Engineer: The target is 50S ribosomal protein L17 from the Microgenomates group: MRHNIYGKHLGRTKNERTSLFKSLIGSLILHGSITTTQTKAKAIKGLTDKIITQAKNKQSFSSSFLTQKKVTDKLFNEVVPSLEKRKSGFTSIVKMGPRKGDNSMMVKMKLLMEEKKAKSKKKI

The starting nanobody, numbered sequentially along its chain, is: DVQLQASGGGSVQAGGSLRLSCVASQNISSKYNMGWYRQVPGSQRERVALIGRRVISYAGSVEGRFTISRDNAKNSIYLQMNNLKPEDSAVYYCRARSYNMYWGQGTQVTVSS

Analyst: All the structures and binding effects here are inferred by computation, not observed in an experiment.

Engineer: The first trial puts Asn33Leu in the binder's CDR1, with Gly52Arg and Ile56Thr in CDR2. What happens?

Analyst: Predicted affinity falls sharply, and the binder has no reliable placement. Asn33 hydrogen-bonds to the backbone of target Phe76, which a leucine side chain cannot do. Gly52 lies close to target Asn77 and Pro81, where arginine may be too bulky, while Ile56 has no lasting contact. The effects cannot be separated, and the starting design remains the incumbent.

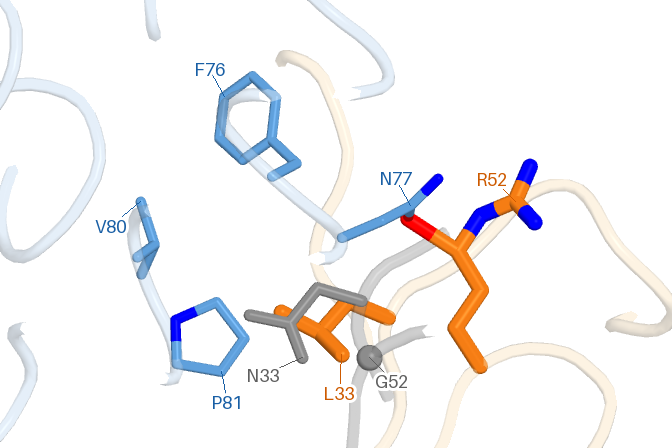
Asn33Leu and Gly52Arg near target Phe76, Asn77 and Pro81, with old side chains gray, new ones orange and target residues blue. Dashes in these pictures mark polar contacts in a single prediction; the discussion ignores those that don't recur across predictions.

Engineer: What about Arg54Ser and Ser57Ala in CDR2, with Arg97Tyr in CDR3?

Analyst: They underperform badly in silico, leaving the pose uncertain. Ser57 only grazes the target, but Arg54 forms a salt bridge with target Glu78, and Arg97 lies against target Phe76 while hydrogen-bonding to the backbone of Lys58. Losing either arginine could be responsible.

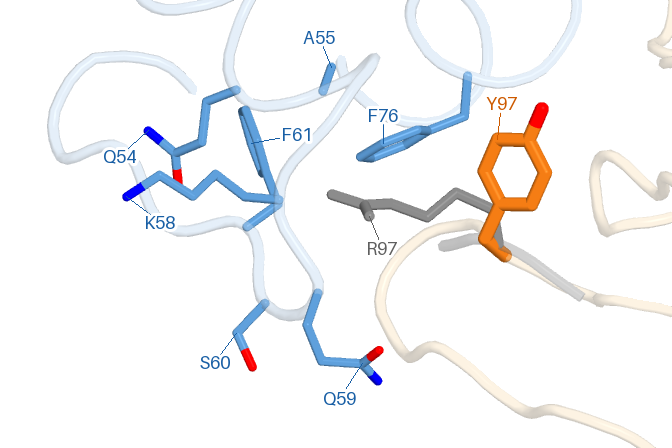
Arg97Tyr, overlaid on the incumbent's pose, with target Lys58, Gln59 and Phe76.

Engineer: How do Arg97Val, Ser98Tyr and Asn100Asp fare, all in CDR3?

Analyst: Computed binding goes down steeply, with no dependable complex. Before the change, Ser98 just brushes target Phe76 and Asn100 hydrogen-bonds to target Ser60. Valine has neither the reach nor the donor groups for Arg97's bond to the target backbone, making it a plausible cause, though it is not tested alone.

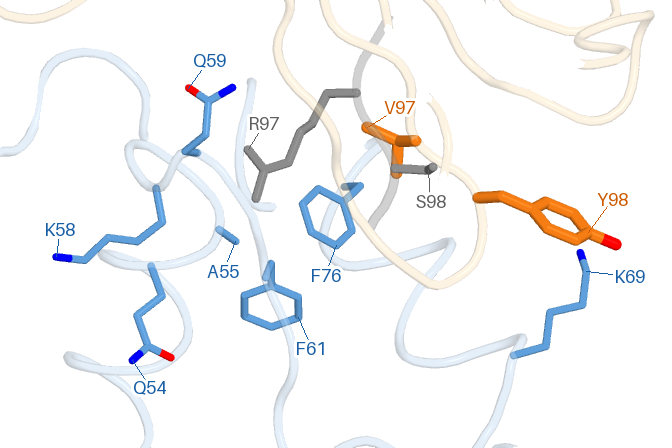
Arg97Val and Ser98Tyr near target Lys58, Phe61, Lys69 and Phe76.

Engineer: And Ile51Val with Ser57Asn, both in CDR2?

Analyst: The pair is predicted to be tolerated, with essentially no change. Neither residue at position 51 engages the target consistently. Where Ser57 skims target Pro81 and Glu84, the longer asparagine hydrogen-bonds to the Pro81 backbone and rests against Glu84. The added contacts bring no net gain, so the incumbent stays.

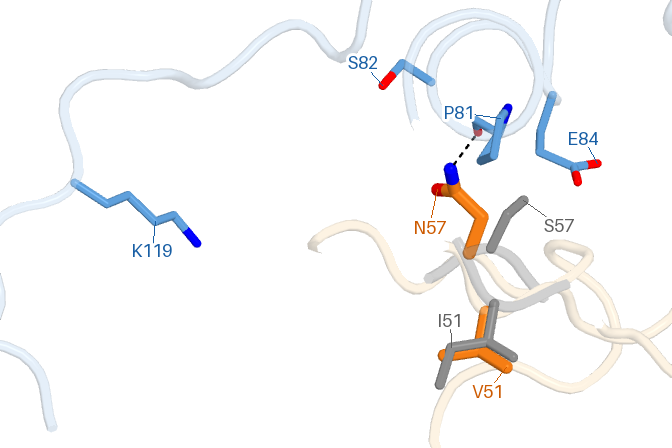
Ser57Asn and Ile51Val with target Pro81, Ser82 and Glu84.

Engineer: What comes of pairing Asn33Leu with Met101Tyr in CDR3?

Analyst: The variant is far inferior by the score and cannot be placed with confidence. Leucine again removes the side-chain bond to target Phe76. Met101 nestles against target Asn57 and Gln59 and bonds to Gln59 through its own backbone. A rigid aromatic ring may fit there less well than flexible methionine, but either mutation could be at fault.

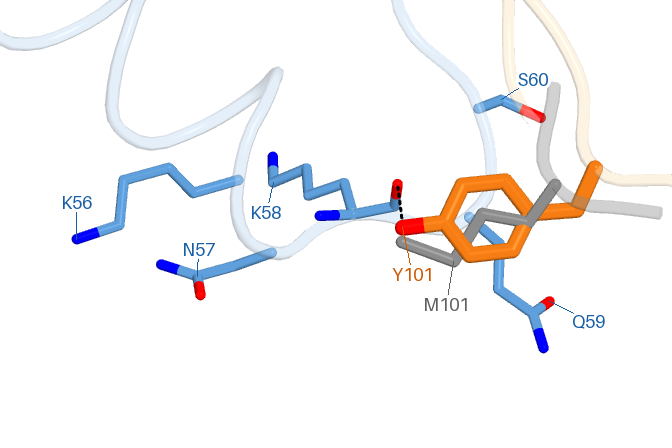
Met101Tyr beside target Asn57, Lys58 and Gln59.

Engineer: What do Leu50Ile in CDR2 and Ser98Asp in CDR3 do?

Analyst: Predicted affinity rises. Leu50 hardly reaches target Glu84, whereas Ile50 sits against both Glu84 and Pro81, so branching nearer the backbone may suit this surface. Asp98 only brushes target Phe76, as serine does, and the binder's Arg97 gains a hydrogen bond to the backbone of target Gln59. Neither mutation is isolated, and both enter the new incumbent.

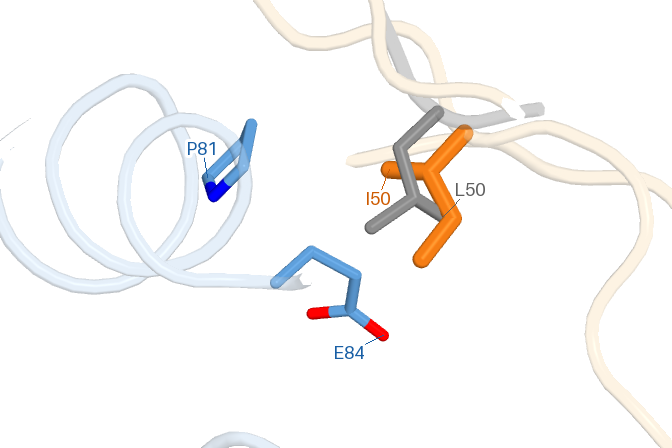
Leu50Ile next to target Pro81 and Glu84.

Engineer: From there, what about Asp98Ala, Asn100Lys and Met101Tyr in CDR3?

Analyst: That combination is predicted to be severely damaging, and no clear pose emerges. Asp98 has little contact to lose, but Asn100 and Met101 hold the target loop at Ser60 and Gln59. Lysine brings positive charge toward a stretch already carrying target Lys56 and Lys58, and tyrosine adds bulk. Either might disturb the fit.

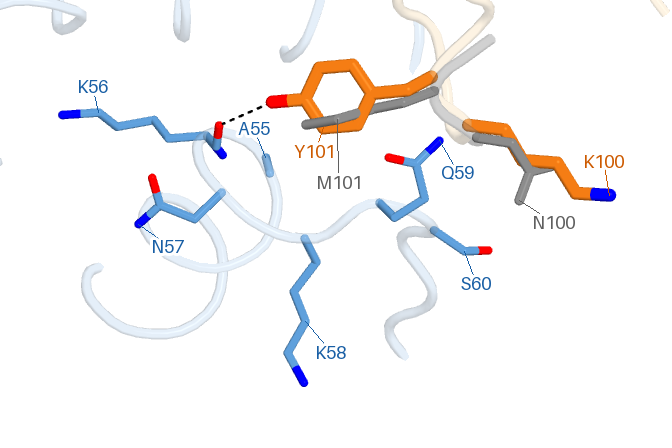
Met101Tyr and Asn100Lys along target Lys56 through Ser60.

Engineer: How does Ile56Tyr in CDR2 do with Arg97Trp in CDR3?

Analyst: Computed binding drops a long way, and the placement becomes unreliable. Ile56 has no regular partner on the target. Arg97, in this incumbent, hydrogen-bonds to the backbones of target Gln54, Ala55, Lys58 and Gln59. Tryptophan might still lie against target Phe76, but it cannot reproduce that fan of bonds, which is the likelier problem.

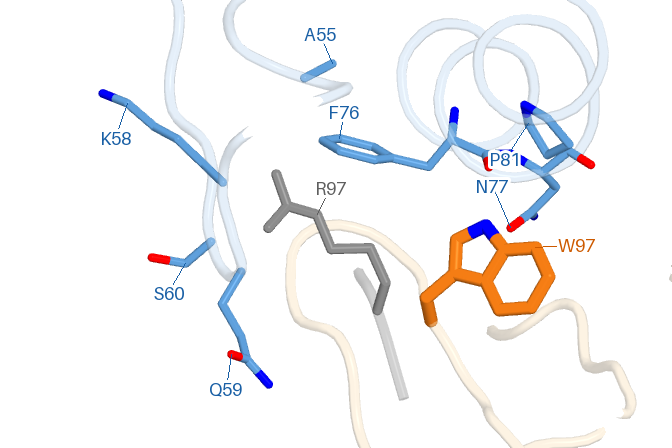
Arg97Trp among target Ala55, Lys58, Gln59 and Phe76.

Engineer: What is the result of Arg53Ser in CDR2 with Met101Thr in CDR3?

Analyst: The design underperforms heavily in silico, without a trustworthy pose. Arg53 bonds backbone to backbone with target Asn77, which serine could in principle do too. Threonine is shorter and more polar than Met101 and may cover target Asn57 and Gln59 poorly. The contacts do not settle which matters more.

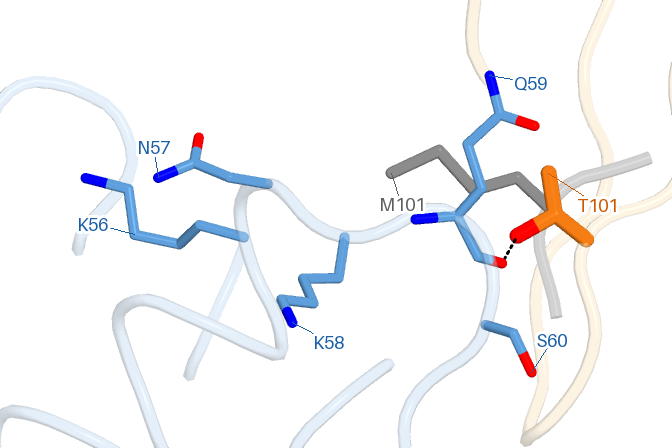
Met101Thr near target Asn57, Lys58 and Gln59.

Engineer: And Ile56Asp in CDR2 with Arg97Pro in CDR3?

Analyst: Predicted affinity falls steeply, with the complex left unresolved. Proline cannot supply Arg97's hydrogen bonds to the target backbone, and it constrains the binder's own backbone as well. That seems the stronger explanation, although putting a charge in place of Ile56 could unsettle CDR2 even without touching the target.

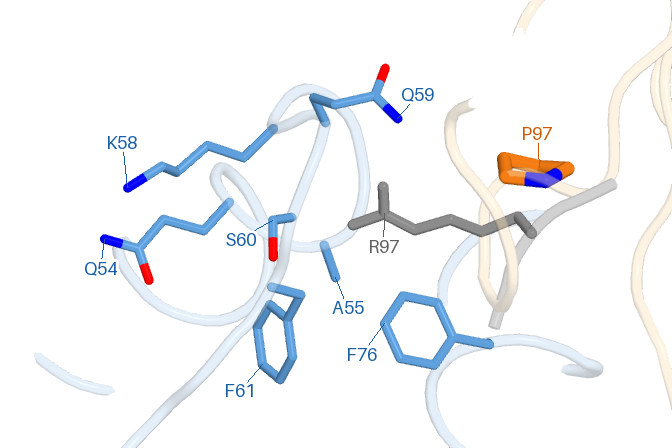
Arg97Pro, superimposed on the incumbent's pose, with target Gln54, Ala55, Lys58 and Gln59.

Engineer: What happens with Arg54Tyr and Ile56Thr, both in CDR2?

Analyst: The pair is inferior by the score, though it keeps a pose. In this incumbent Arg54 only skims target Asn77 and Ile124. Tyr54 grazes target Glu78, and Thr56 comes into faint contact with target Lys123. Losing a positive charge near Glu78 may cost something, but such light contacts do not really explain the decline.

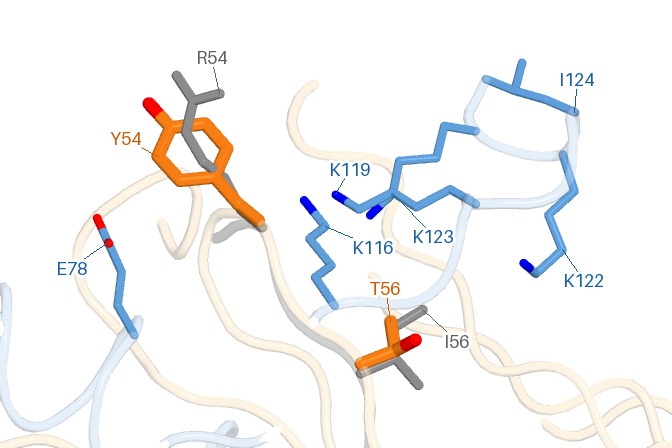
Arg54Tyr and Ile56Thr with target Glu78, Lys123 and Ile124.

Engineer: How about Arg53Ser in CDR2 together with Arg97Val and Met101Thr in CDR3?

Analyst: Computed binding goes far down, and no convincing placement remains. The shorter CDR3 side chains presumably give up Arg97's bonds to the target backbone and Met101's fit against target Asn57 and Gln59. Since Arg53Ser with Met101Thr already loses the pose, this trial says little about valine itself.

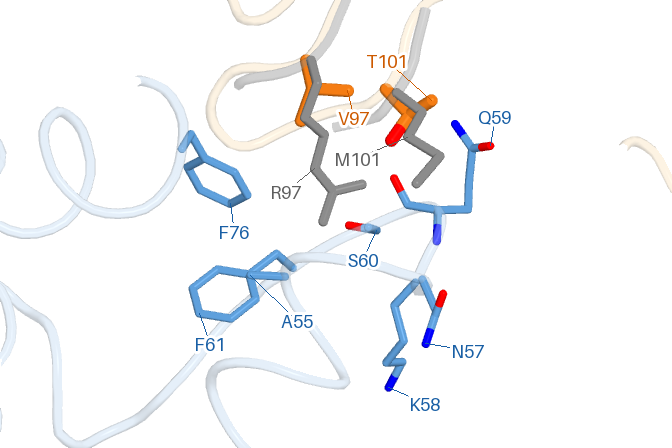
Arg97Val and Met101Thr, laid over the incumbent's pose, with target Asn57, Lys58, Gln59 and Phe76.

Engineer: What do Val55Gly in CDR2 and Arg97Thr and Asn100Val in CDR3 give?

Analyst: They are predicted to be highly damaging, and the pose is indeterminate. Glycine removes the side chain resting on target Pro81, threonine is too short for Arg97's network, and valine has no polar group to offer target Ser60 as Asn100 does. Any of these losses could contribute.

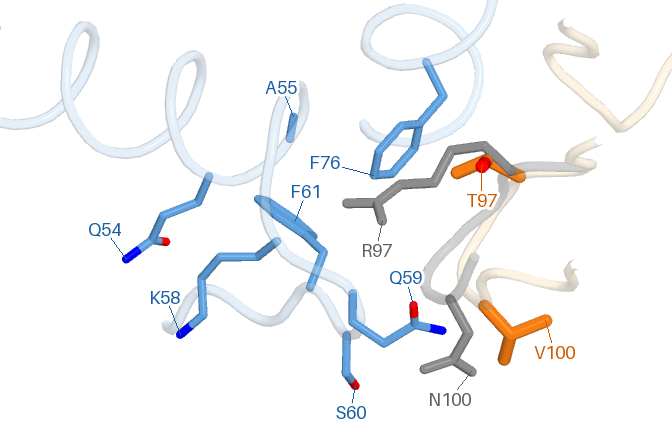
Arg97Thr and Asn100Val, overlaid on the incumbent's pose, with target Lys58, Gln59, Ser60 and Phe76.

Engineer: And Asn33Glu in CDR1 with Ile50Leu in CDR2?

Analyst: Predicted affinity falls markedly, with no secure placement. Leucine reverses the earlier change and may loosen the fit against target Pro81 and Glu84, but the starting design holds a pose with it. That points toward Glu33, whose carboxylate cannot donate a hydrogen bond to the backbone of target Phe76 as asparagine can.

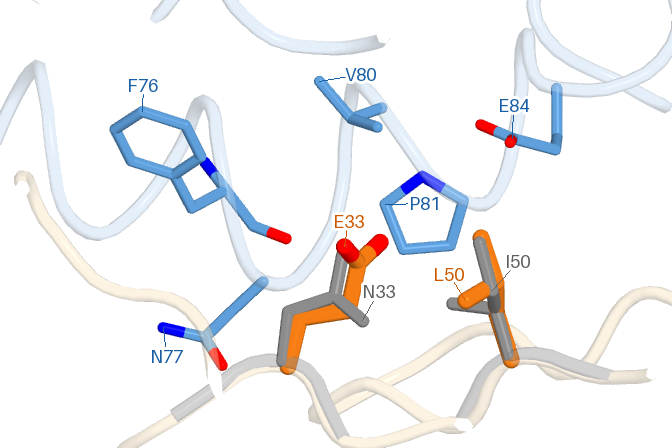
Asn33Glu and Ile50Leu, superimposed on the incumbent's pose, with target Phe76, Pro81 and Glu84.

Engineer: What about Lys31Phe in CDR1, with Asp98Gly and Met101Ile in CDR3?

Analyst: The variant is much inferior by the score, although it has a pose. Ile101 keeps methionine's contacts with target Asn57 and Gln59, Gly98 still brushes target Phe76, and Phe31 loses lysine's faint touch on target Asn77.

The larger changes lie elsewhere. The binder's Tyr32 gains contact with target Asp73 and Phe76, and its Arg95 bonds to the backbone of target Lys56. Meanwhile Ile50 leaves target Pro81, Arg53 loses its backbone bond to target Asn77, and framework Glu63 loses its salt bridge to target Lys85. This suggests the binder shifts, though the responsible mutation is unclear.

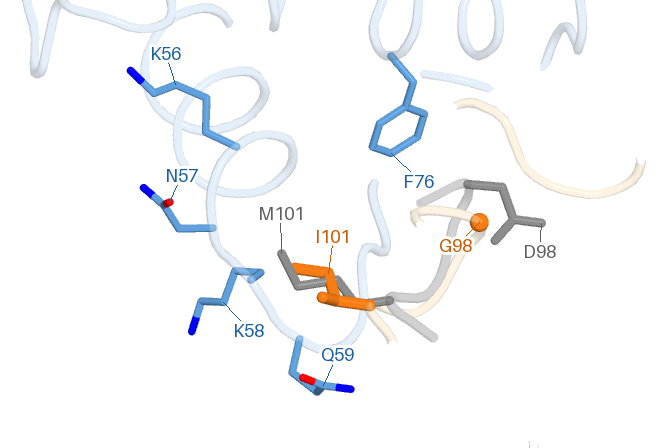
Met101Ile and Asp98Gly near target Asn57, Gln59 and Phe76.

Engineer: How do Ile51Tyr in CDR2 and Tyr99Phe in CDR3 fare?

Analyst: They underperform greatly in silico and yield no reliable complex. Tyr99 pairs its backbone with that of target Phe61, and both touches and hydrogen-bonds to target Thr72. Phenylalanine keeps the ring but lacks the hydroxyl. Ile51 has no stable target contact, so a bulky tyrosine there might instead disturb the nanobody's own structure. Both explanations remain open.

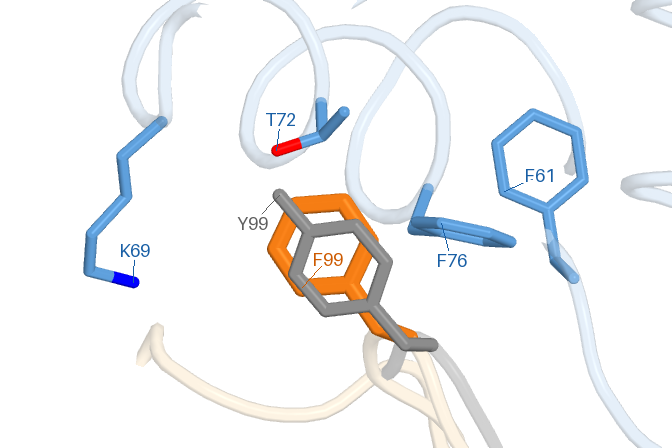
Tyr99Phe, laid over the incumbent's pose, with target Phe61, Thr72 and Phe76.

Engineer: What comes of Arg53Lys in CDR2, with Asp98Tyr and Asn100Asp in CDR3?

Analyst: Computed binding goes up. Where Asp98 only grazes target Phe76, Tyr98 lies across Thr72, Asp73 and Phe76 on the target helix and hydrogen-bonds to Asp73. A ring with a polar tip suits this mixed aromatic and acidic patch. Lys53 keeps the backbone bond to target Asn77 and now rests against it, while Asp100 keeps the bond to target Ser60. Arg97 loses its bonds to target Ala55 and Gln59.

Tyr98 makes the most visible gain, but credit stays with the set, which becomes the incumbent. Tyr98 and Asp100 also appear in the third trial, which strengthens the suspicion against Arg97Val there.

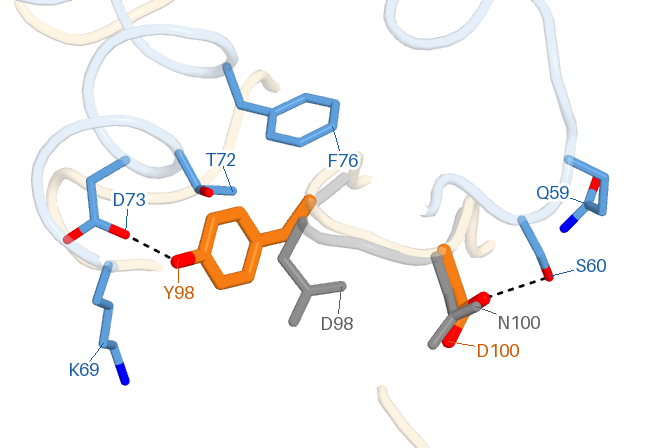
Asp98Tyr and Asn100Asp with target Ser60, Thr72, Asp73 and Phe76.

Engineer: What about Val55Gly and Tyr58Glu in CDR2, with Tyr99Ser in CDR3?

Analyst: Predicted affinity falls a long way, and the pose is no longer dependable. Tyr58 has only a glancing contact with target Lys85. Glycine strips away Val55's contact with target Pro81, and serine removes the Tyr99 ring lying against target Phe61 and Thr72. Lost surface contact at either site is a reasonable explanation.

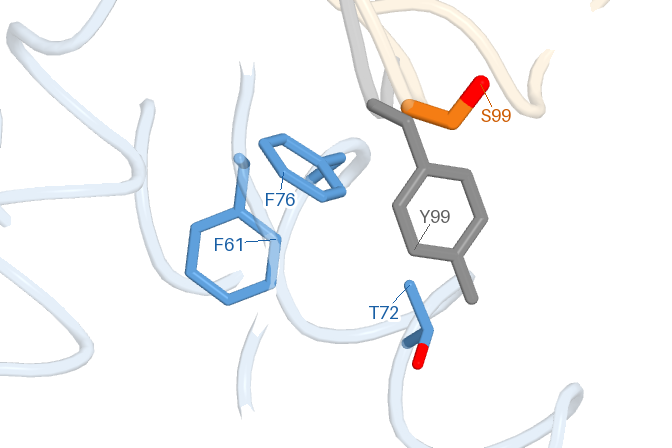
Tyr99Ser, overlaid on the incumbent's pose, with target Phe61, Thr72 and Phe76.

Engineer: And Val55Ala in CDR2 with Asp100Asn in CDR3?

Analyst: This pair is predicted to be advantageous. Ala55 keeps valine's contact with target Pro81 and adds Ser82, perhaps because a lone methyl group lets CDR2 settle closer to the helix. The restored Asn100 bonds to target Ser60 just as aspartate does. The gain could come from either mutation, and both are carried forward.

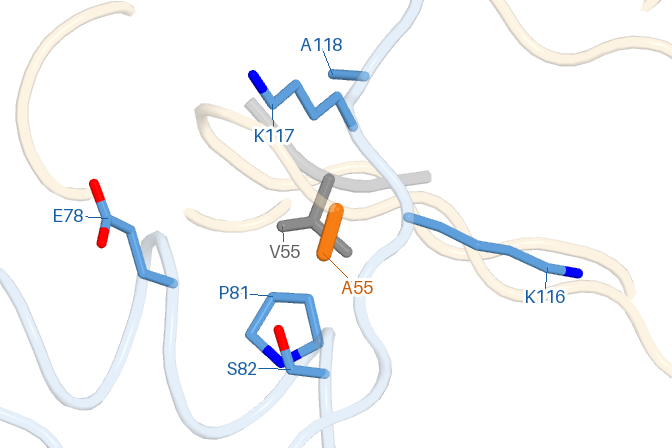
Val55Ala beside target Glu78, Pro81 and Ser82.

Engineer: Which design is best overall?

Analyst: That one, with Leu50Ile, Arg53Lys, Val55Ala and Ser98Tyr relative to the start. It is far superior to the starting design by the score, and its interface is predicted with confidence.

Its sequence is: DVQLQASGGGSVQAGGSLRLSCVASQNISSKYNMGWYRQVPGSQRERVAIIGKRAISYAGSVEGRFTISRDNAKNSIYLQMNNLKPEDSAVYYCRARYYNMYWGQGTQVTVSS

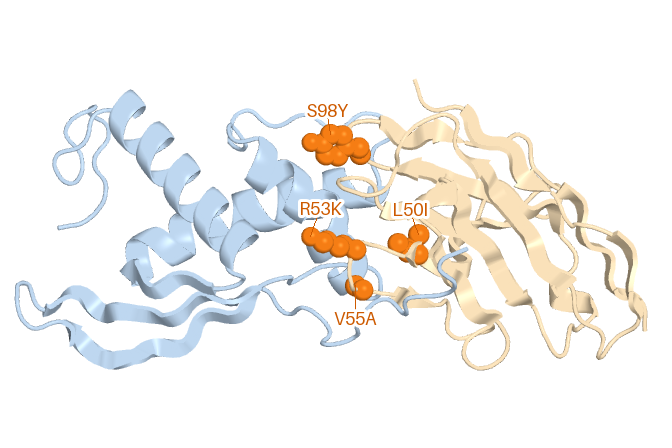
The whole final complex, with the target pale blue, the binder pale orange and side chains that differ from the start as orange spheres.

Engineer: So what does this target want from a binder?

Analyst: The predictions favor a CDR3 that joins the target's loop at Lys58 through Phe61 to the helix carrying Phe76. On the binder, that means Arg97 to donate hydrogen bonds to the target backbone, Tyr98 to cover target Thr72, Asp73 and Phe76, and Tyr99 against target Phe61 and Thr72. Position 100 takes a short polar side chain, asparagine or aspartate, for target Ser60, and flexible Met101 fits against target Asn57 and Gln59.

Further along the target, they favor the binder's Asn33 bonding to the Phe76 backbone, a long basic residue at 53 beside Asn77, and compact nonpolar Ile50 and Ala55 around Pro81. The binder's Arg54 and framework Arg47 and Glu63 supply opposite charges for target Glu78, Glu84 and Lys85, respectively.

The changes to avoid are replacing Arg97, Asn33, Tyr99 or Met101, and cutting position 55 down to glycine. Every variant that does so has much weaker predicted binding, although each carries other mutations too, so these warnings rest on recurring patterns rather than isolated effects.